Researcher: A phenylalanine on one of the target's strands stands out at this site, with the nanobody's CDR1 and CDR3 gathered against it. The target is a DUF5655 domain-containing protein from Bacteroidota.

Its sequence is MPWTCPKCKRPFKHKHQAHSCVTVTVDSHFDGKNIEVRKTYDALMKRIKKFGAFNISPAIGSIMVTREGTFLAIKAKREWLDIEFLLNRELNDFRIHKTFWATKSRCAHFIRLETPDDVDDQLLLWLKESYHTYQSPQTENRKP

The starting nanobody is EVQLVESGGGLVQAGGSLRLSCVASGILLSNNILAWYRQPPGNERDWVATIFFDLTDYADSVKGRFTVSRDNAKNTLYLQMNSLEPEDTATYYCWDFTSEIWGQGTLVTVSS

Predicted starting complex, target first:
Amino acid sequence: MPWTCPKCKRPFKHKHQAHSCVTVTVDSHFDGKNIEVRKTYDALMKRIKKFGAFNISPAIGSIMVTREGTFLAIKAKREWLDIEFLLNRELNDFRIHKTFWATKSRCAHFIRLETPDDVDDQLLLWLKESYHTYQSPQTENRKP
Amino acid sequence: EVQLVESGGGLVQAGGSLRLSCVASGILLSNNILAWYRQPPGNERDWVATIFFDLTDYADSVKGRFTVSRDNAKNTLYLQMNSLEPEDTATYYCWDFTSEIWGQGTLVTVSS
Repeated sequence: MPWTCPKCKRPFKHKHQAHSCVTVTVDSHFDGKNIEVRKTYDALMKRIKKFGAFNISPAIGSIMVTREGTFLAIKAKREWLDIEFLLNRELNDFRIHKTFWATKSRCAHFIRLETPDDVDDQLLLWLKESYHTYQSPQTENRKP
Repeated sequence: EVQLVESGGGLVQAGGSLRLSCVASGILLSNNILAWYRQPPGNERDWVATIFFDLTDYADSVKGRFTVSRDNAKNTLYLQMNSLEPEDTATYYCWDFTSEIWGQGTLVTVSS
């Protein structure tokens, strides 16, 4: 029988399955990190809020931002914020640290943000594209 | 020190199943781009499966038979292999895109 731990909210195969029960919050991702990292995160969230509805899911190692699927993942590092987003194309731009075709049609893009000023209009256009273009085949098939 | 350690390989008859594990230390795997590759005897390393966020993708030769998954609390990547065929015989490696680190591999032998 499937079971969700009441403390950490993670699903497991067996009731009371032994595990490393760690509660993660958005705030906990920024413990012990330069204040600029949190300010950059806050600036980013403020700007993407205007795209429309989405959920924020803090996980071990990253903060996931999802609509129908994940369109943005955020990793707080000691001195910067690493972000990852998906497009149906590969960008060729000096701000893109890395790319990787995670599936046949979805390319992951990696950008490092060091200060709130790095959250600029061009980044927001790419993130808005990610927000609007993610569609799984299962999700499309389930919508009329 | 960052390490990836595969386990769960062995000898299995065609039609059988195995579950491979890849345990990481020194790095959190959670939500990274993670992949399984395999190297058949005398051949190059071939891509098998990738997991990233909620997304999975598979090589055509294993699609429908293999399932990649992860357990973030255990810092472990899995590959469930069902309906195994002799052509699946290979050393299987896990790989983390961010660190670019490979595991040492675990051998799977499928007998006819």

Modeller: Every structure and every effect on binding here comes from computational prediction, not measurement. Numbering runs sequentially along each chain and follows no antibody scheme.

Researcher: What does the binder replacement L28Y do in CDR1?

Modeller: Predicted affinity holds about level, so the starting design remains the current lead. Leucine and tyrosine both rest against target Ile60, and the larger ring finds no new partner.

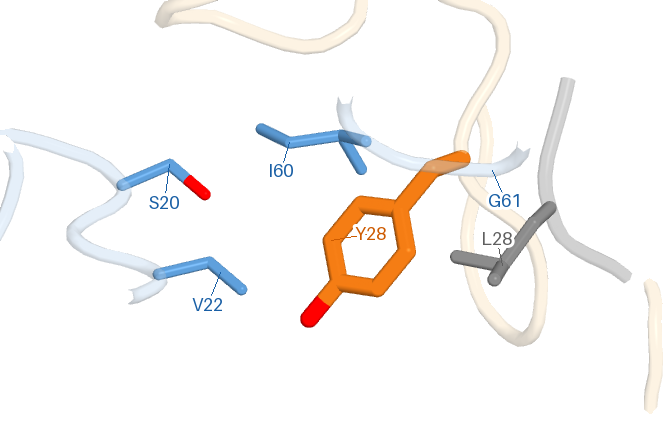
L28Y near target Ile60 and Gly61, with the old side chain gray, the new one orange and target residues blue. Each close-up shows one of several predicted models, with close polar atoms joined by dashes; the text goes by what most predictions agree on, which may be fewer bonds.

Researcher: And F53Q, in CDR2?

Modeller: It ranks worse and is dropped. Phenylalanine lies against target Met64, Thr70, Ala73 and Leu86, a largely nonpolar patch that probably suits an amide poorly. The variant cannot be placed reliably, so its contacts are unknown.

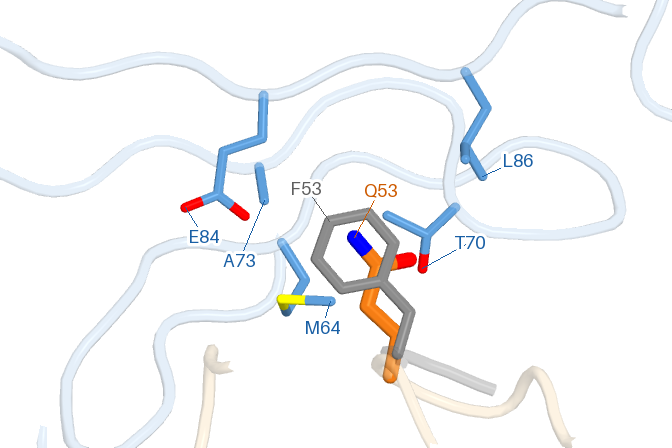
F53Q laid onto the earlier design's pose, near target Met64, Thr70, Ala73 and Leu86.

Researcher: What about F52H next door?

Modeller: Predicted affinity increases greatly, making this the current lead. Phenylalanine touched target Leu86, Ala102 and Ala108. Histidine keeps Ala102 and hydrogen-bonds to target Glu84, which binder Phe53 now touches too. A smaller, polar ring seems to suit that carboxylate.

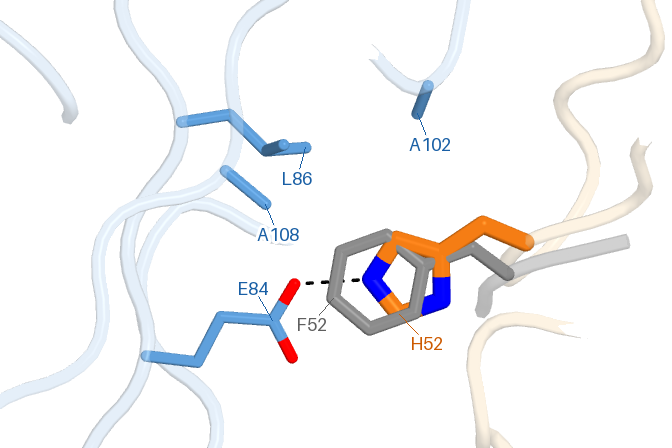
F52H among target Glu84, Leu86, Ala102 and Ala108.

Researcher: How does a round combining L55Y in CDR2 with F97N in CDR3 fare?

Modeller: It ranks far worse, and neither is kept. Leu55 touched target Thr103 and Arg106; tyrosine leaves Thr103 and reaches toward Leu86, Tyr134 and Pro137. Asn97 hydrogen-bonds to target Lys98 and retains Phe100, but loses the old ring's contact with Phe110. Either replacement could be responsible.

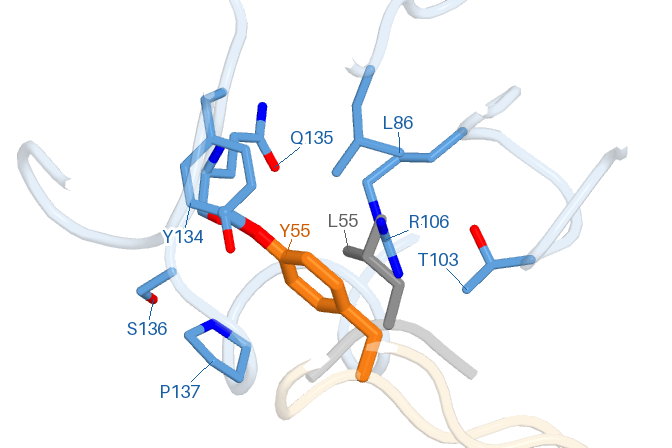
L55Y with target Thr103, Arg106, Tyr134 and Pro137.

Researcher: What happens with F53L?

Modeller: Predicted affinity decreases, so Phe53 stays. Leucine still meets target Met64 and Thr70 but misses Ala73, Glu84 and Leu86. Being hydrophobic appears insufficient without the ring's breadth.

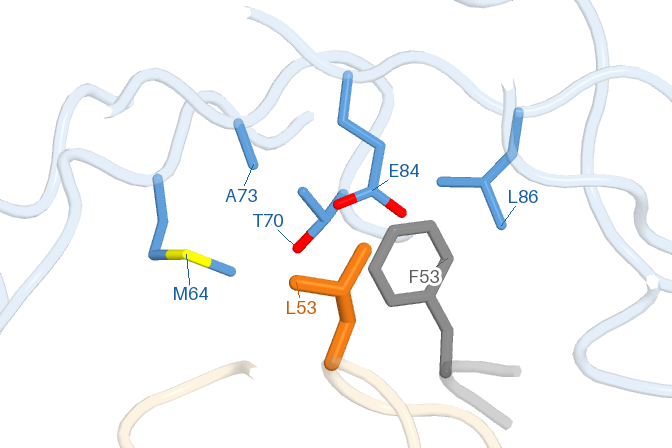
F53L beside target Met64, Thr70, Ala73, Glu84 and Leu86.

Researcher: And N31A, in CDR1?

Modeller: This ranks better and joins His52 in the current lead. Alanine keeps the contact with target Met64 while giving up asparagine's hydrogen bond to Ser62. Perhaps a smaller residue fits more easily, or that bond did not repay the cost of stripping water from the amide.

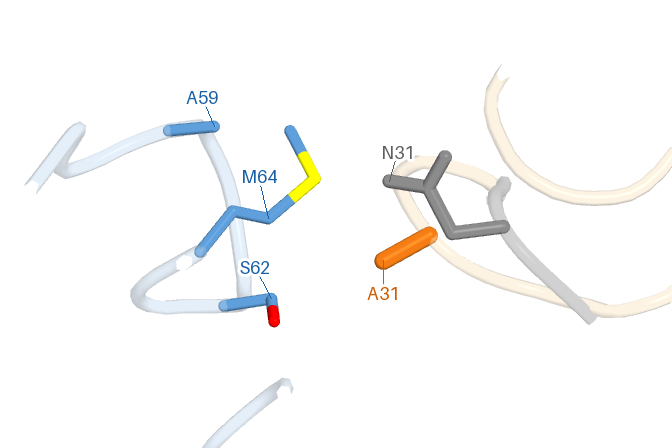
N31A near target Ala59, Ser62 and Met64.

Researcher: What about I33L in CDR1 together with F53L?

Modeller: Predicted affinity decreases sharply, and both are discarded. Ile33 touched target Phe100 and Phe110, whereas leucine reaches only Phe100. Leu53 loses target Ala73 and Glu84. F53L alone cost less, suggesting that altered branching at binder position 33 adds harm, though the lead has since changed.

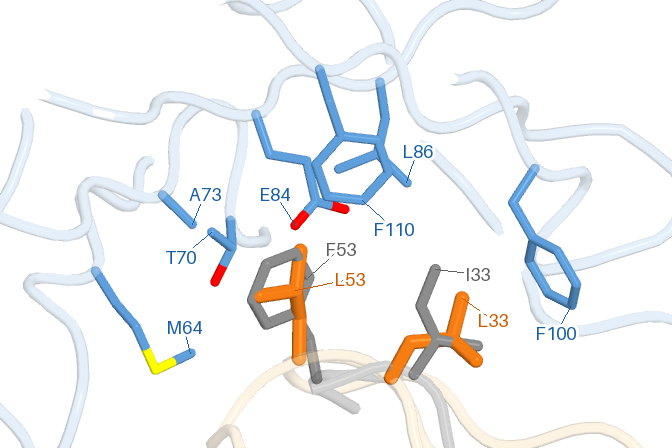
I33L and F53L with target Met64, Leu86, Phe100 and Phe110.

Researcher: How does H52Y compare?

Modeller: It ranks worse, leaving histidine in place. Tyrosine also hydrogen-bonds to target Glu84, but sits against Leu86, Ala102 and Ala108 as phenylalanine did. Neither it nor binder Phe53 now packs against Glu84, so histidine's advantage may involve fit as well as bonding.

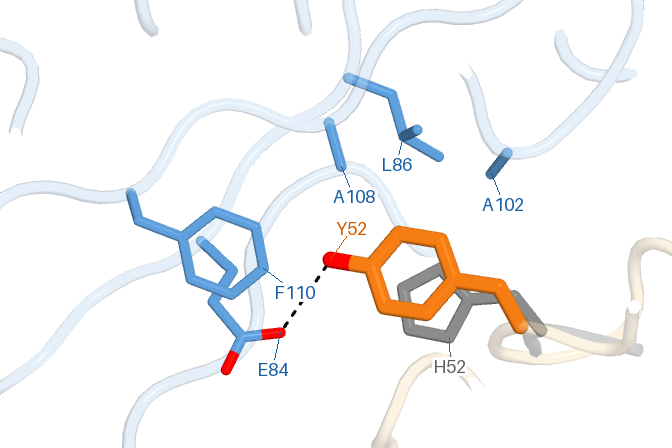
H52Y among target Glu84, Leu86, Ala102 and Ala108.

Researcher: What does F97I do?

Modeller: The decrease in predicted affinity is large, so Phe97 is retained. Its ring spans target Lys98, Phe100 and Phe110. Isoleucine meets only Phe100, and binder Trp95 loses touch with that residue. The flat ring plausibly holds an aromatic cluster together.

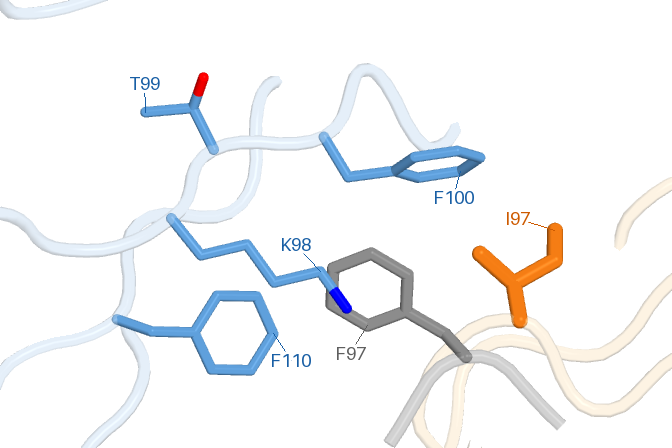
F97I beside target Lys98, Phe100 and Phe110.

Researcher: And A31S?

Modeller: The ranking hardly moves, and alanine stays. Serine trades contact with target Met64 for a hydrogen bond to Ser62, apparently an even exchange between small residues.

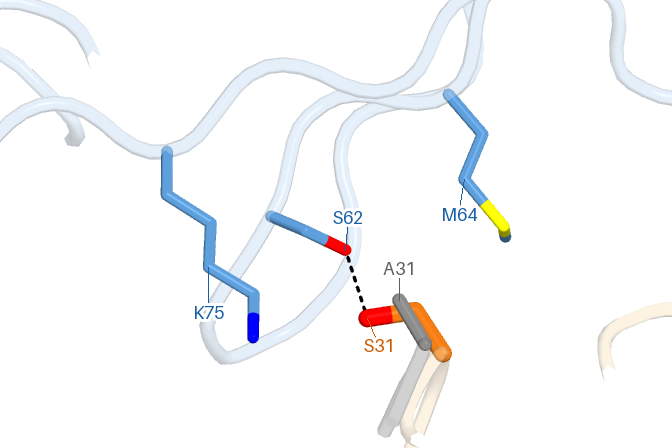
A31S near target Ser62, Met64 and Lys75.

Researcher: What comes of pairing F53L with D57E in CDR2?

Modeller: The pair ranks far worse and is set aside. Leu53 loses target Ala73, Glu84 and Leu86. Glu57 preserves aspartate's contact with target Thr103 and its hydrogen bond to the Lys104 backbone, but loses the salt bridge to that lysine. The longer acid may misplace its charge, although this round does not isolate it.

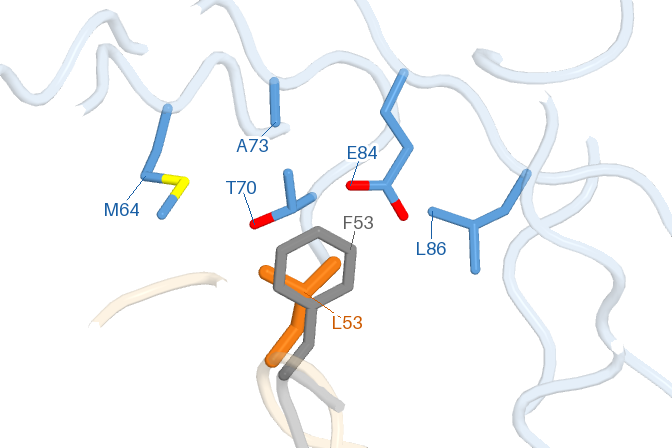
F53L with target Met64, Thr70, Ala73, Glu84 and Leu86.

Researcher: What about D54K, in the same loop?

Modeller: Predicted affinity decreases steeply, so Asp54 remains. Aspartate only grazes target Tyr134, and lysine finds no lasting partner. The contacts do not explain so large a loss.

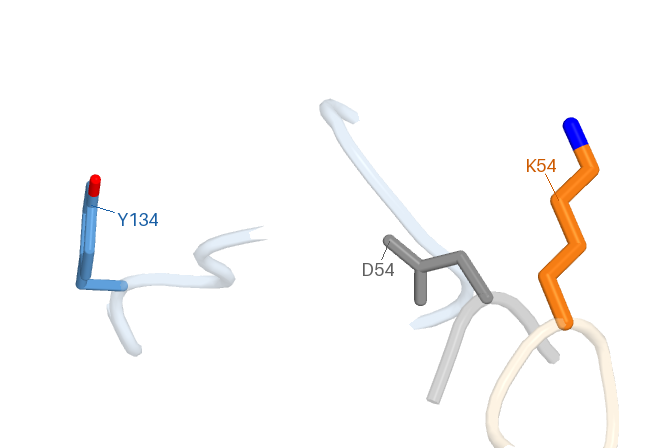
D54K near target Tyr134.

Researcher: How do L29D and S30N fare together in CDR1?

Modeller: Predicted affinity increases, and both enter the current lead. Leu29 had no consistent partner, whereas aspartate nestles against target Ala59, Gly61 and Met64, hydrogen-bonding to the Gly61 and Ser62 backbone and the Ser62 side chain. Asn30 touches Met64, giving up serine's bond to the target's Ile60 backbone. The pose also shifts: binder Ile27 takes over from Leu28 against Ile60, and binder Asn32 loses its bond to target Lys75. The gain belongs to the pair.

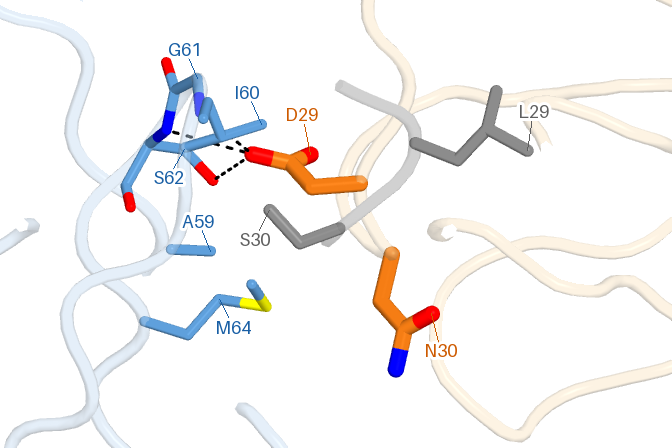
L29D and S30N beside target Ala59, Ile60, Gly61, Ser62 and Met64.

Researcher: And D29T?

Modeller: That ranks worse, so aspartate is kept. Threonine merely brushes the target loop, the hydrogen bonds disappear, and binder Asn30 leaves target Met64. This supports a role for the carboxylate, a good acceptor for backbone amides and hydroxyls.

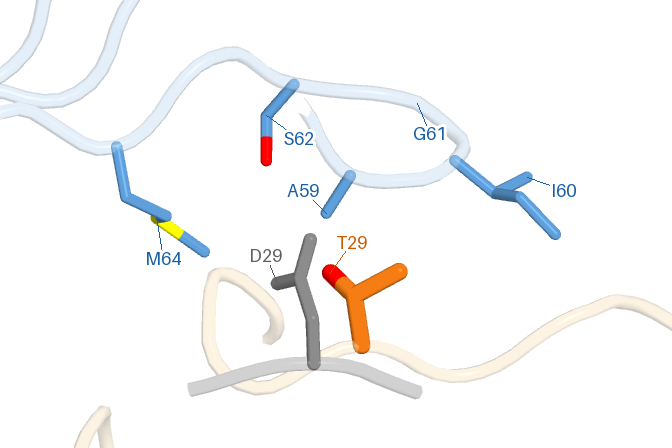
D29T beside target Ile60, Gly61, Ser62 and Met64.

Researcher: What happens with L55V?

Modeller: It ranks far worse and is not carried forward. Valine keeps target Arg106 but exchanges Thr103 for Pro137, while binder Asn30 loses target Met64. Tyrosine also lost Thr103, hinting that leucine's particular length and shape matter.

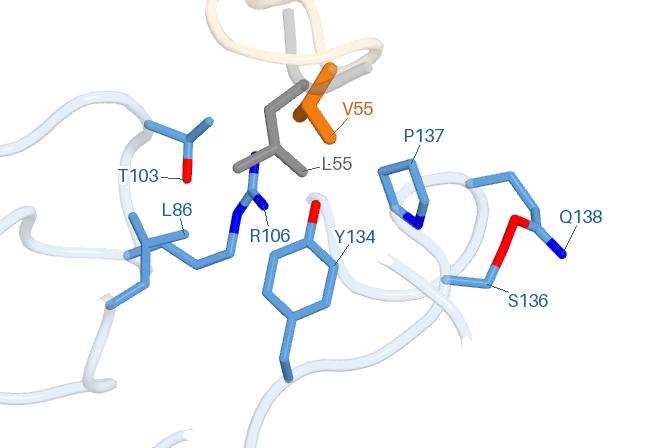
L55V near target Thr103, Arg106 and Pro137.

Researcher: What about N30D with D54E?

Modeller: Predicted affinity is essentially unchanged, and the current lead stands. Asp30 touches target Met64 as asparagine did. Binder position 54 stays peripheral, skimming target Gly69 and Thr70 instead of Gln138.

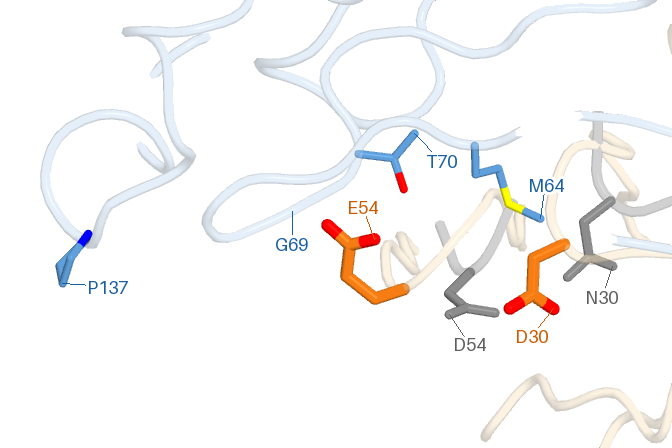
N30D and D54E with target Met64, Gly69 and Thr70.

Researcher: And Y58D, in CDR2?

Modeller: It ranks about the same, so tyrosine stays. Both residues hydrogen-bond to target Lys104 through their own backbone, which may explain the tolerance. A new salt bridge between binder Glu100 and target Lys98 brings no evident gain.

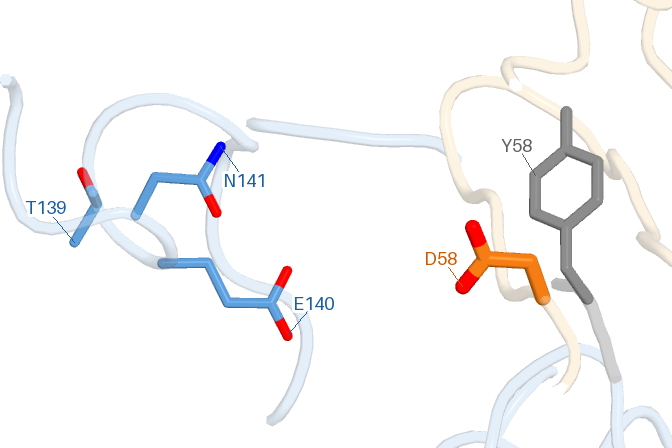
Y58D with target Thr139, Glu140 and Asn141.

Researcher: Which design is best overall?

Modeller: The one carrying L29D, S30N, N31A and F52H. It ranks far better than the start, and its interface is predicted with confidence.

Its sequence is EVQLVESGGGLVQAGGSLRLSCVASGILDNANILAWYRQPPGNERDWVATIHFDLTDYADSVKGRFTVSRDNAKNTLYLQMNSLEPEDTATYYCWDFTSEIWGQGTLVTVSS

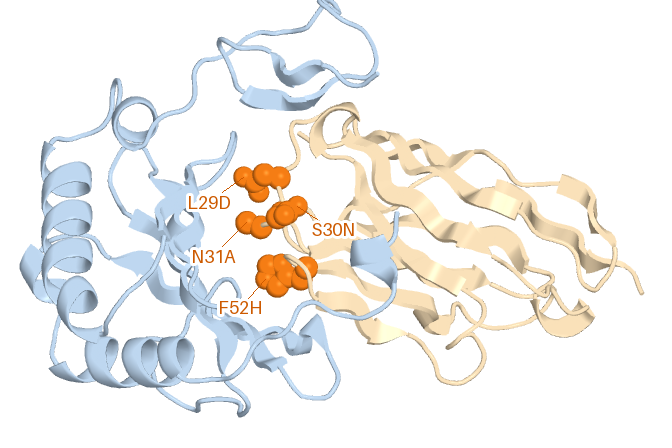
The final complex, with the target pale blue, the binder pale orange and side chains differing from the start as orange spheres.

Researcher: So what does this target want from a binder?

Modeller: The predictions favor broad aromatic rings at two binder positions: Phe53 across the target's Met64 and Leu86 patch, and Phe97, alongside Ile33, against target Phe100 and Phe110. They also favor compact polar partners, with His52 facing target Glu84 and Asp29 bonding to the target's Gly61 and Ser62 loop. On the binder, leucine is preferred at 55, a small residue at 31, and probably aspartate at 57 for target Lys104. Binder positions 28 and 58 tolerate the replacements tried.

The predictions argue against swapping either phenylalanine for an aliphatic or amide side chain, enlarging the ring at 52, shortening Leu55 or putting lysine at 54. An added hydrogen bond seems to help only where the surrounding packing also fits.